Designing a nanobody against SecA

The target is preprotein translocase subunit SecA from Bacillaceae, or possibly one domain of it: MYLVHFFENKIELLNQLLGSVPAVGEMITVKGRKGKVTDVNQIDDKHVHVQITVEKVVVKNKLTAADLAKKKKR

The starting binder is a 118-residue nanobody: EVQLVESGGGLVQPGGSLRLSCTASGMDISNYVVGWYRQAPGNQRELAATISNQGLTLYADSVKGRFTISRDKNTVYLQMNSLKPEDTAVYYCHLLRIRGPYDYDHYWGQGTQVTVSS

Folding the sequences together gives this model.
């Protein structure tokens, strides 16, 4: 069991208890958003610092008149 | 300058209880990960309990269900119940200051002796 601190750049996003150390390249969910593990630094046998890159959420679910017009163009 | 004041150690019979305290002066530890490590003679120092700056707790398997870590402002507590002879060790207050994934510092107390013996 590890106390894992997740960072984006120099900012800690959250910490969690995990049964294993995350691997570089692993996809995780942070505060409802997906992120990819980019680096892992185990600072002692119970504390781990993990860098992630969080995917930005783009609001694409809003339909505009242009979007509806594109779907009907045929 | 940071000063850590530990208290609550001592001699206790098996099955007894002790409460350790560690107070940090000269600094605000609200954003620190804090905890207690212990070292018995001939052994490596090991984590007993830690509590994150977000209130998550982690215990060594050997103390789960018997020890409870808590924090209040600049004080860290370890309630130790159902003590066993194998809990005999020097207990060290531990603070971890984290500024980034590669920028962190450890702070250690002087240690307080806990002896569990009939």
């Amino acid at each position: 069991m590890y106390l894992v601190h997740f960072f984006e750049n120099k900012i800690e996003l959250l910490n969690q208890l995990l049964g294993s150390v995350p691997a570089v390249g692993e996809m995780i969910t942070v505060k409802g958003r997906k992120g990819k593990v980019t680096d892992v630094n185990q600072i002692d046998d119970k504390h781990v610092h993990v860098q992630i890159t969080v995917e930005k959420v783009v609001v694409k679910n809003k339909l505009t008149a242009a979007d509806l017009a594109k779907k009907k163009k045929r | 300058e940071v000063q850590l004041v530990e208290s609550g150690g001592g001699l206790v019979q098996p099955g007894g209880s002790l409460r350790l305290s560690c107070t940090a002066s000269g600094m605000d530890i609200s954003n620190y990960v804090v905890g207690w490590y212990r070292q018995a003679p001939g052994n490596q120092r090991e984590l007993a309990a830690t509590i994150s700056n977000q209130g998550l707790t982690l215990y060594a398997d050997s103390v789960k269900g018997r020890f409870t870590i808590s924090r209040d402002k600049n004080t860290v507590y370890l309630q130790m119940n159902s003590l066993k002879p194998e809990d005999t060790a020097v207990y060290y207050c531990h603070l971890l200051r984290i500024r980034g994934p590669y920028d962190y510092d450890h702070y250690w107390g002087q240690g307080t002796q806990v002896t569990v013996s009939s």

The site lies mostly on the target's strands. The binder's CDR2 loop sits against target L3 and L14 to L17, while CDR3 covers target H5, F7 and residues between D39 and Q51. Numbering is sequential along each chain and follows no antibody scheme. All structures and binding effects here are computed, not measured.

Binder P101, in CDR3, rests against target F7 and Q51, and its backbone hydrogen-bonds to target N41 and H49. Could P101Y give a tighter hold?

Yes, a tighter hold is predicted, and the mutation is kept. Tyrosine retains those partners, reaches target D39 and V50, and hydrogen-bonds to the D39 side chain and the target backbone at D39, V40, N41 and H49. This broader fit probably outweighs binder Y102 losing contact with target N41.

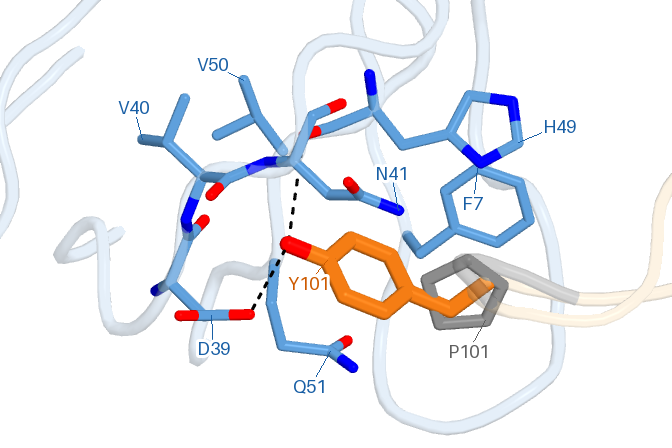
P101Y near target F7, D39, N41 and H49, with the old side chain gray, the new one orange and target residues blue. Each close-up shows one of several predicted models, with close polar atoms joined by dashes; the description keeps to bonds found in a majority of the models.

Binder H106, later in CDR3, leans on target I43. Is binding tighter, looser or the same with H106Y?

About the same, as modelled, so it is not adopted. Tyrosine hydrogen-bonds to target D44 and the I43 backbone, and binder L96 now meets target I43. The new bonds may only repay the cost of displacing water.

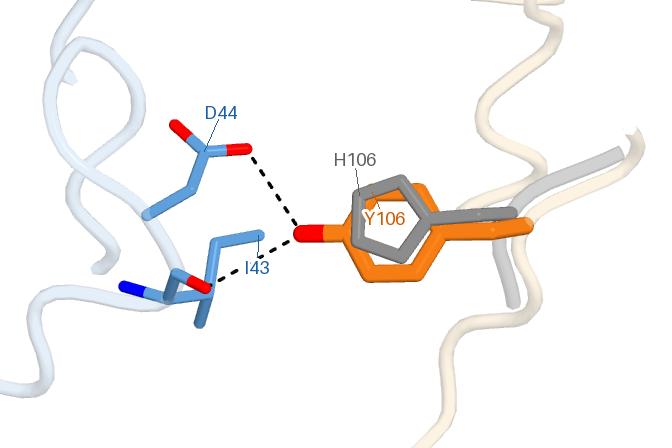
H106Y beside target I43 and D44.

Binder Q54, in CDR2, lies against target L14 and N15, and binder H106 against target I43. Does Q54N + H106Y favour or disfavour binding?

It disfavours predicted binding and is dropped. N54 touches and hydrogen-bonds to target N15 but loses L14, while Y106 engages target I43 without bonding to D44. Since H106Y alone changes little, the shorter reach of asparagine is the likely cause.

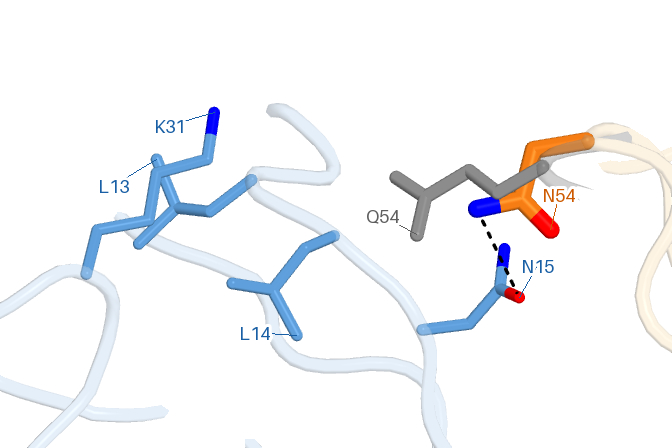
Q54N near target L13, L14 and N15.

Binder G100 grazes target F7, K10 and H49, and binder Y101 bonds to target D39 through N41. What does G100S + Y101W do to affinity?

It lowers predicted affinity, and neither mutation is kept. Serine makes only faint contact. Tryptophan packs broadly and gains a backbone bond to target K10, but tyrosine's hydrogen bonds vanish, as does binder Y102's bond to target D39. Those losses may explain the result, though the mutations cannot be judged separately.

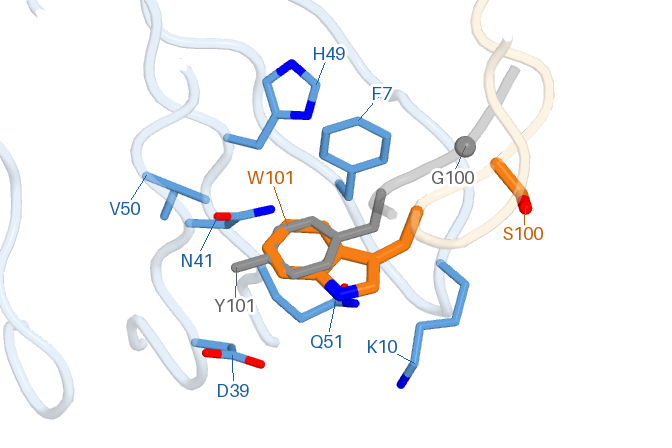
G100S + Y101W near target F7, K10, D39 and H49.

Binder Y101 lies among target F7, D39, N41 and H49. Could Y101R tighten the hold?

No, the expected hold is far looser, and tyrosine stays. The variant has no reliable binding position. Arginine could in principle pair with acidic target D39, but its flexible chain probably cannot reproduce the ring's fit.

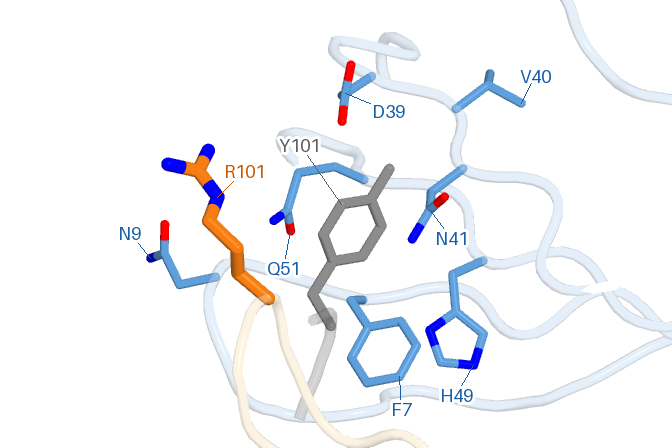
Y101R laid onto the earlier pose, near target F7, D39 and H49.

Binder N53, in CDR2, hydrogen-bonds to target N15, while binder G100 skims target F7, K10 and H49. Is binding tighter, looser or unchanged with N53H + G100S?

Looser, by prediction, so both are discarded. Histidine only brushes target H5, E12 and N15, and serine adds no contact. Losing asparagine's bond may matter even though binder Q54 gains one to target N15, but serine could also contribute.

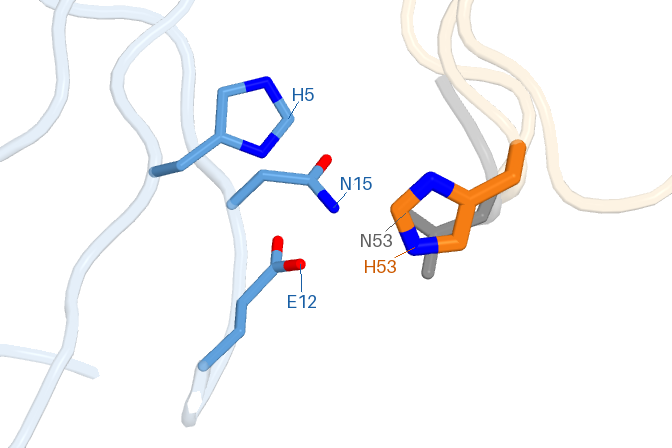
N53H beside target H5, E12 and N15.

Binder L56, in CDR2, sits against target Q16 and L17, and binder H106 against target I43. Does L56V + H106Y help or hinder binding?

It helps predicted binding, and both join P101Y in the best design so far. Valine keeps leucine's partners and adds target L3. Y106 bonds to target D44 and the I43 backbone, and binder L96 gains target I43. Because H106Y alone is neutral, the gain probably comes from compact valine's fit, alone or together with Y106.

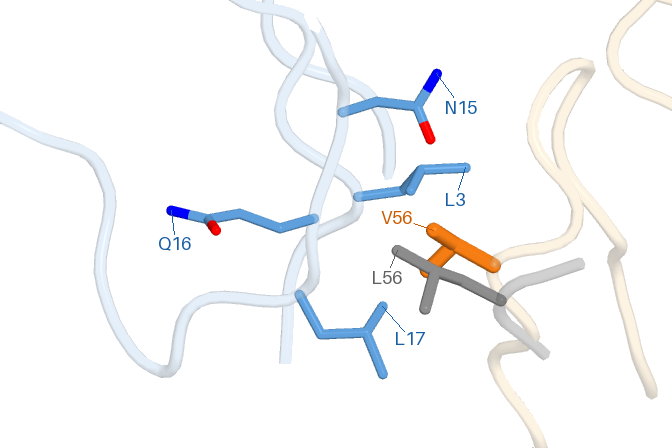
L56V near target L3, Q16 and L17.

Binder V33, in CDR1, lightly touches target L3, H5 and H47. How does V33H affect affinity?

Computed affinity falls sharply, so valine stays. No dependable complex emerges to show new contacts. A larger, more polar ring may not fit this space.

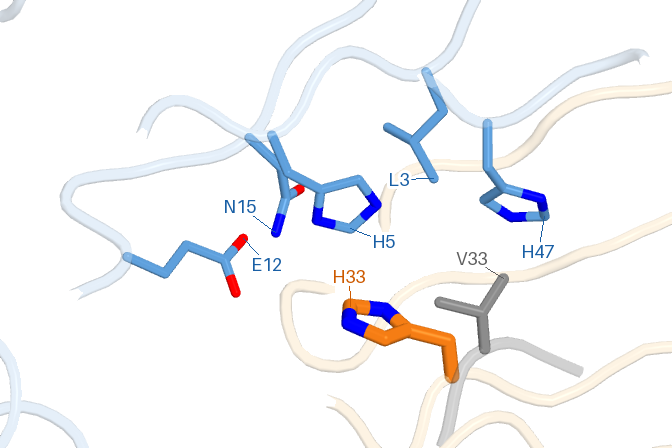
V33H near target L3, H5 and H47.

Binder Y101 spans target F7, H49 and the strand around D39. Could Y101G strengthen the hold?

No, the predicted hold is far weaker, and the mutation is dropped. The binder's placement becomes uncertain. Glycine removes the whole side chain and probably makes the loop floppier too.

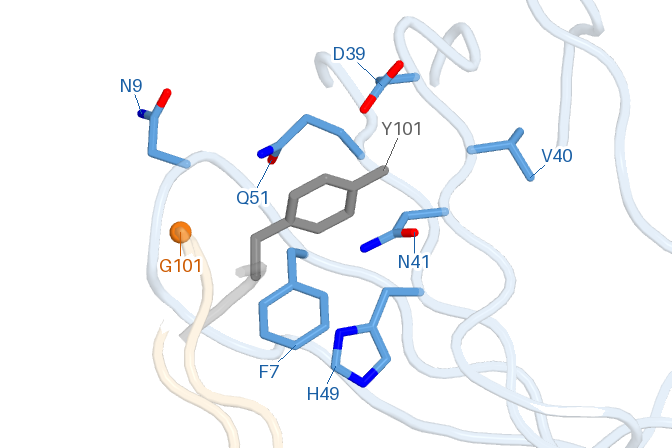
Y101G laid onto the earlier pose, near target F7, N41 and H49.

Binder Y104, in CDR3, rests on target I43 and H49. Does Y104F leave binding tighter, looser or the same?

Far looser, as modelled, so tyrosine is retained. The binder shifts position, and phenylalanine finds no lasting target contact. Only a hydroxyl is removed, yet it shows no hydrogen bond to the target, so the contacts do not explain its importance.

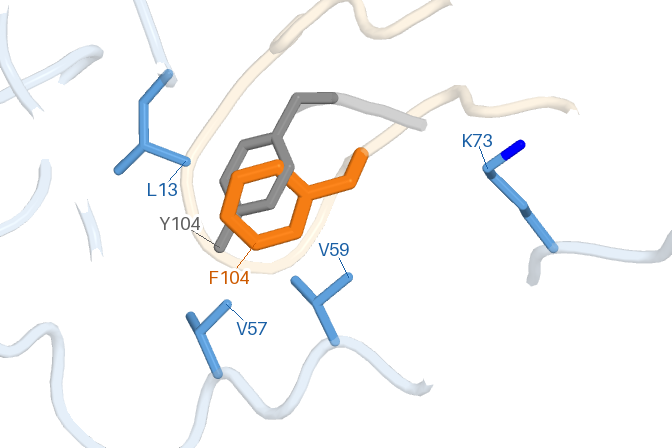
Y104F with the old binder laid onto the new pose, near target L13, V57, V59 and K73.

Binder G100 scarcely meets target F7, K10 and H49, while binder Y101 bonds to target D39 through N41. Does G100N + Y101F favour or disfavour binding?

It strongly disfavours computed binding and is set aside. N100 settles against target K10. Phenylalanine preserves the ring's packing and the bond from its own backbone to target H49, but loses the other hydrogen bonds. The missing hydroxyl is a plausible cause, although replacing glycine may also strain the loop.

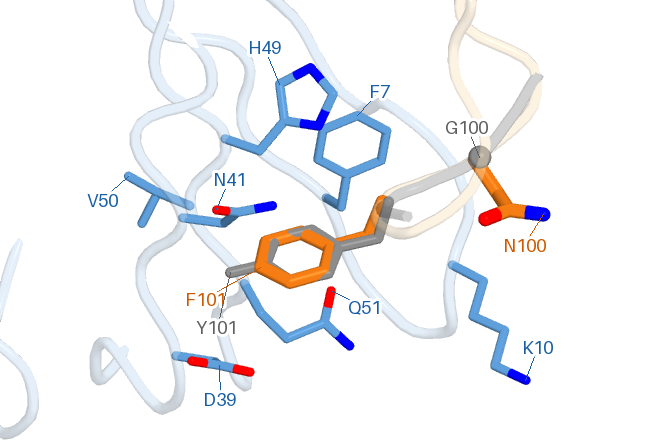
G100N + Y101F near target K10, D39, N41 and H49.

Binder L58, in CDR2, contacts target L17 and K46, and binder Y104 contacts target I43 and H49. What does L58M + Y104T do to affinity?

It greatly lowers expected affinity, and neither is kept. No trustworthy arrangement of the complex appears. Losing the ring at 104 could be responsible, but this trial does not separate the mutations.

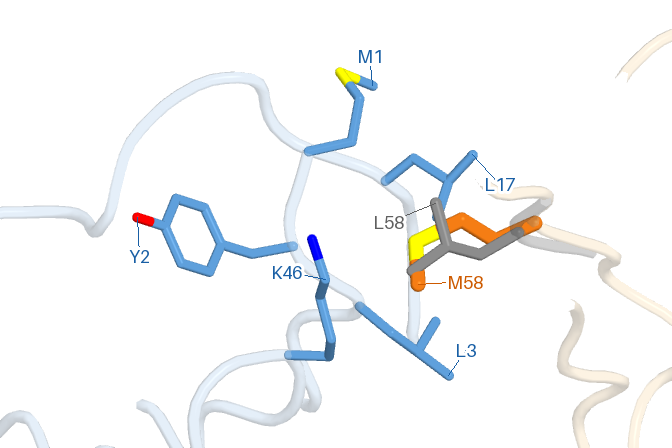
L58M laid onto the earlier pose, near target M1, L17 and K46.

Binder Y101 touches target F7 and Q51 and extends to D39. Could Y101P, restoring the starting residue, give a firmer hold?

No, the modelled hold is much looser, and tyrosine remains. Proline recovers its original packing and backbone bonds, and binder Y102 again meets target N41. These apparently cannot replace tyrosine's wider network.

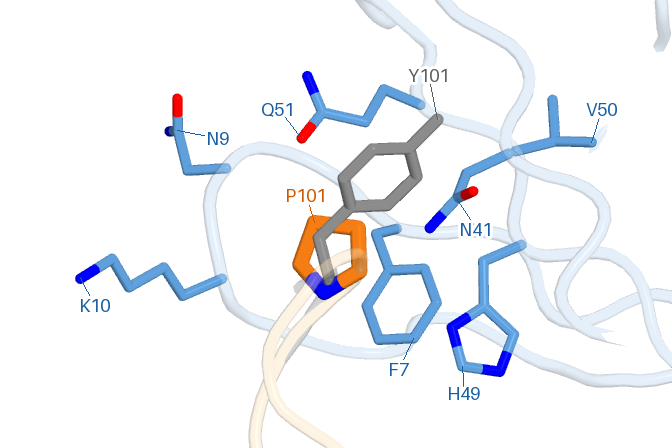
Y101P near target F7, N41, H49 and Q51.

Binder N53 bonds to target N15, and binder G100 just reaches target F7, K10 and H49. Is binding tighter, looser or similar with N53D + G100L?

Far looser, by prediction, with no reliable binding position, so both are dropped. Aspartate might be repelled by nearby target E12, or leucine might crowd CDR3. Neither explanation is tested separately.

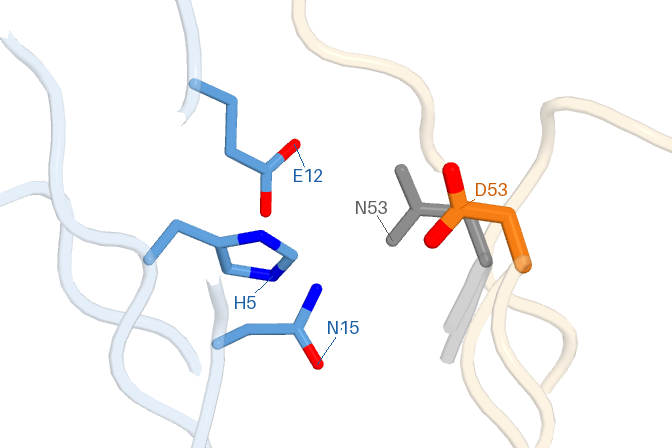
N53D laid onto the earlier pose, near target H5, E12 and N15.

Binder Y101 both touches and hydrogen-bonds to target D39, N41 and H49. Does Y101K work for or against binding?

It works heavily against predicted binding and is discarded. The complex is too uncertain to assign contacts. As with arginine, positive charge seems a poor substitute for a ring bearing a hydroxyl.

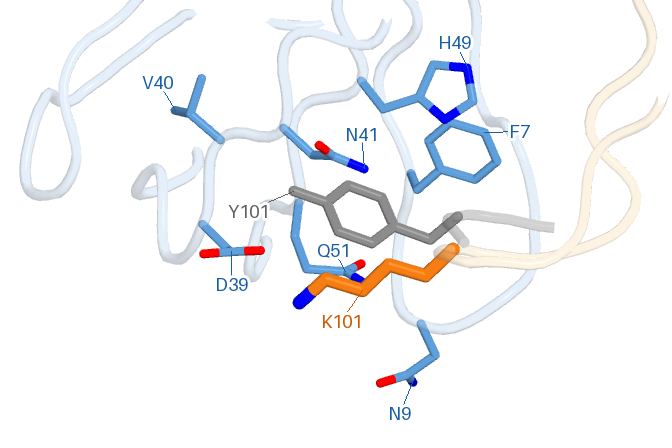
Y101K laid onto the earlier pose, near target D39, N41 and H49.

Binder Y32, in CDR1, has no consistent contact with the target. What does Y32D do to affinity?

It raises predicted affinity and joins the best design so far. Aspartate makes no lasting contact either, so the interface contacts leave this gain unexplained.

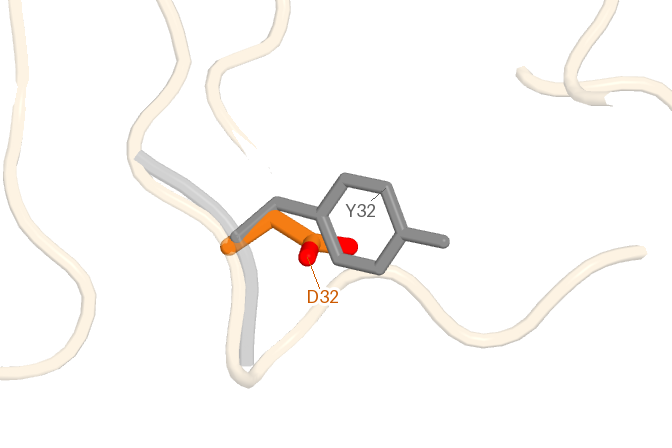
Y32D, with no target residue close enough to draw.

Binder Y104 lies across target I43 and H49. Could Y104T alone tighten the hold?

No, the computed hold is far looser, and tyrosine stays. Threonine merely grazes target H49, binder L96 loses target I43, and binder Y106 loses its bond to target D44. Given the result with phenylalanine, the whole tyrosine seems to help seat this part of CDR3.

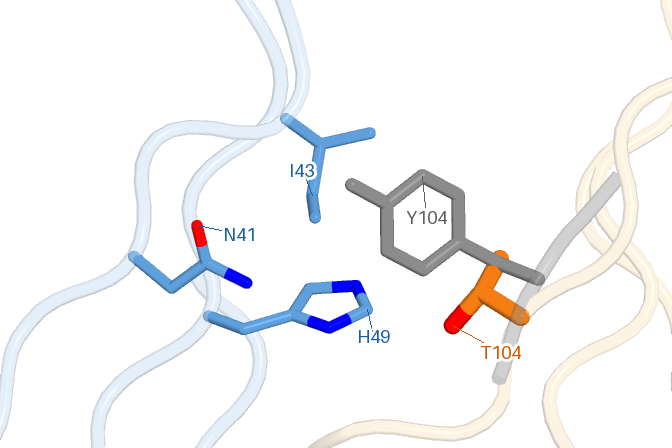
Y104T near target N41, I43 and H49.

The best design overall carries Y32D + L56V + P101Y + H106Y. It is predicted to bind far better than the start, and its interface is modelled with confidence.

Its sequence is: EVQLVESGGGLVQPGGSLRLSCTASGMDISNDVVGWYRQAPGNQRELAATISNQGVTLYADSVKGRFTISRDKNTVYLQMNSLKPEDTAVYYCHLLRIRGYYDYDYYWGQGTQVTVSS

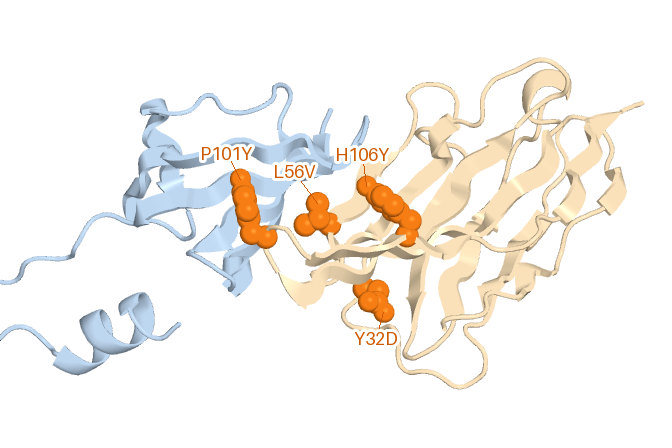
The final complex, with the target pale blue, the binder pale orange and side chains that differ from the start as orange spheres.

What, then, does this target want from a binder? In CDR3, the predictions favour tyrosine at 101, packing among target F7, H49 and Q51 while hydrogen-bonding along D39 to N41, and tyrosine at 104, over target I43 and H49. Hydrophobic binder L96 and I98 and hydrogen-bonding Y102 and Y106 complete this patch, though H106Y alone brings no clear gain.

In CDR2, they favour keeping the amides N53 and Q54 near target N15, with compact valine at 56 and leucine at 58 against target L17. In CDR1, they favour valine at 33 and, for reasons unseen, aspartate at 32.

The predictions argue against proline, glycine or positive charge at binder position 101, phenylalanine or threonine at 104, and histidine at 33. Keeping binder G100 also looks prudent, although its replacements, like those of N53 and L58 and the other aromatics at 101, appear only alongside a second mutation.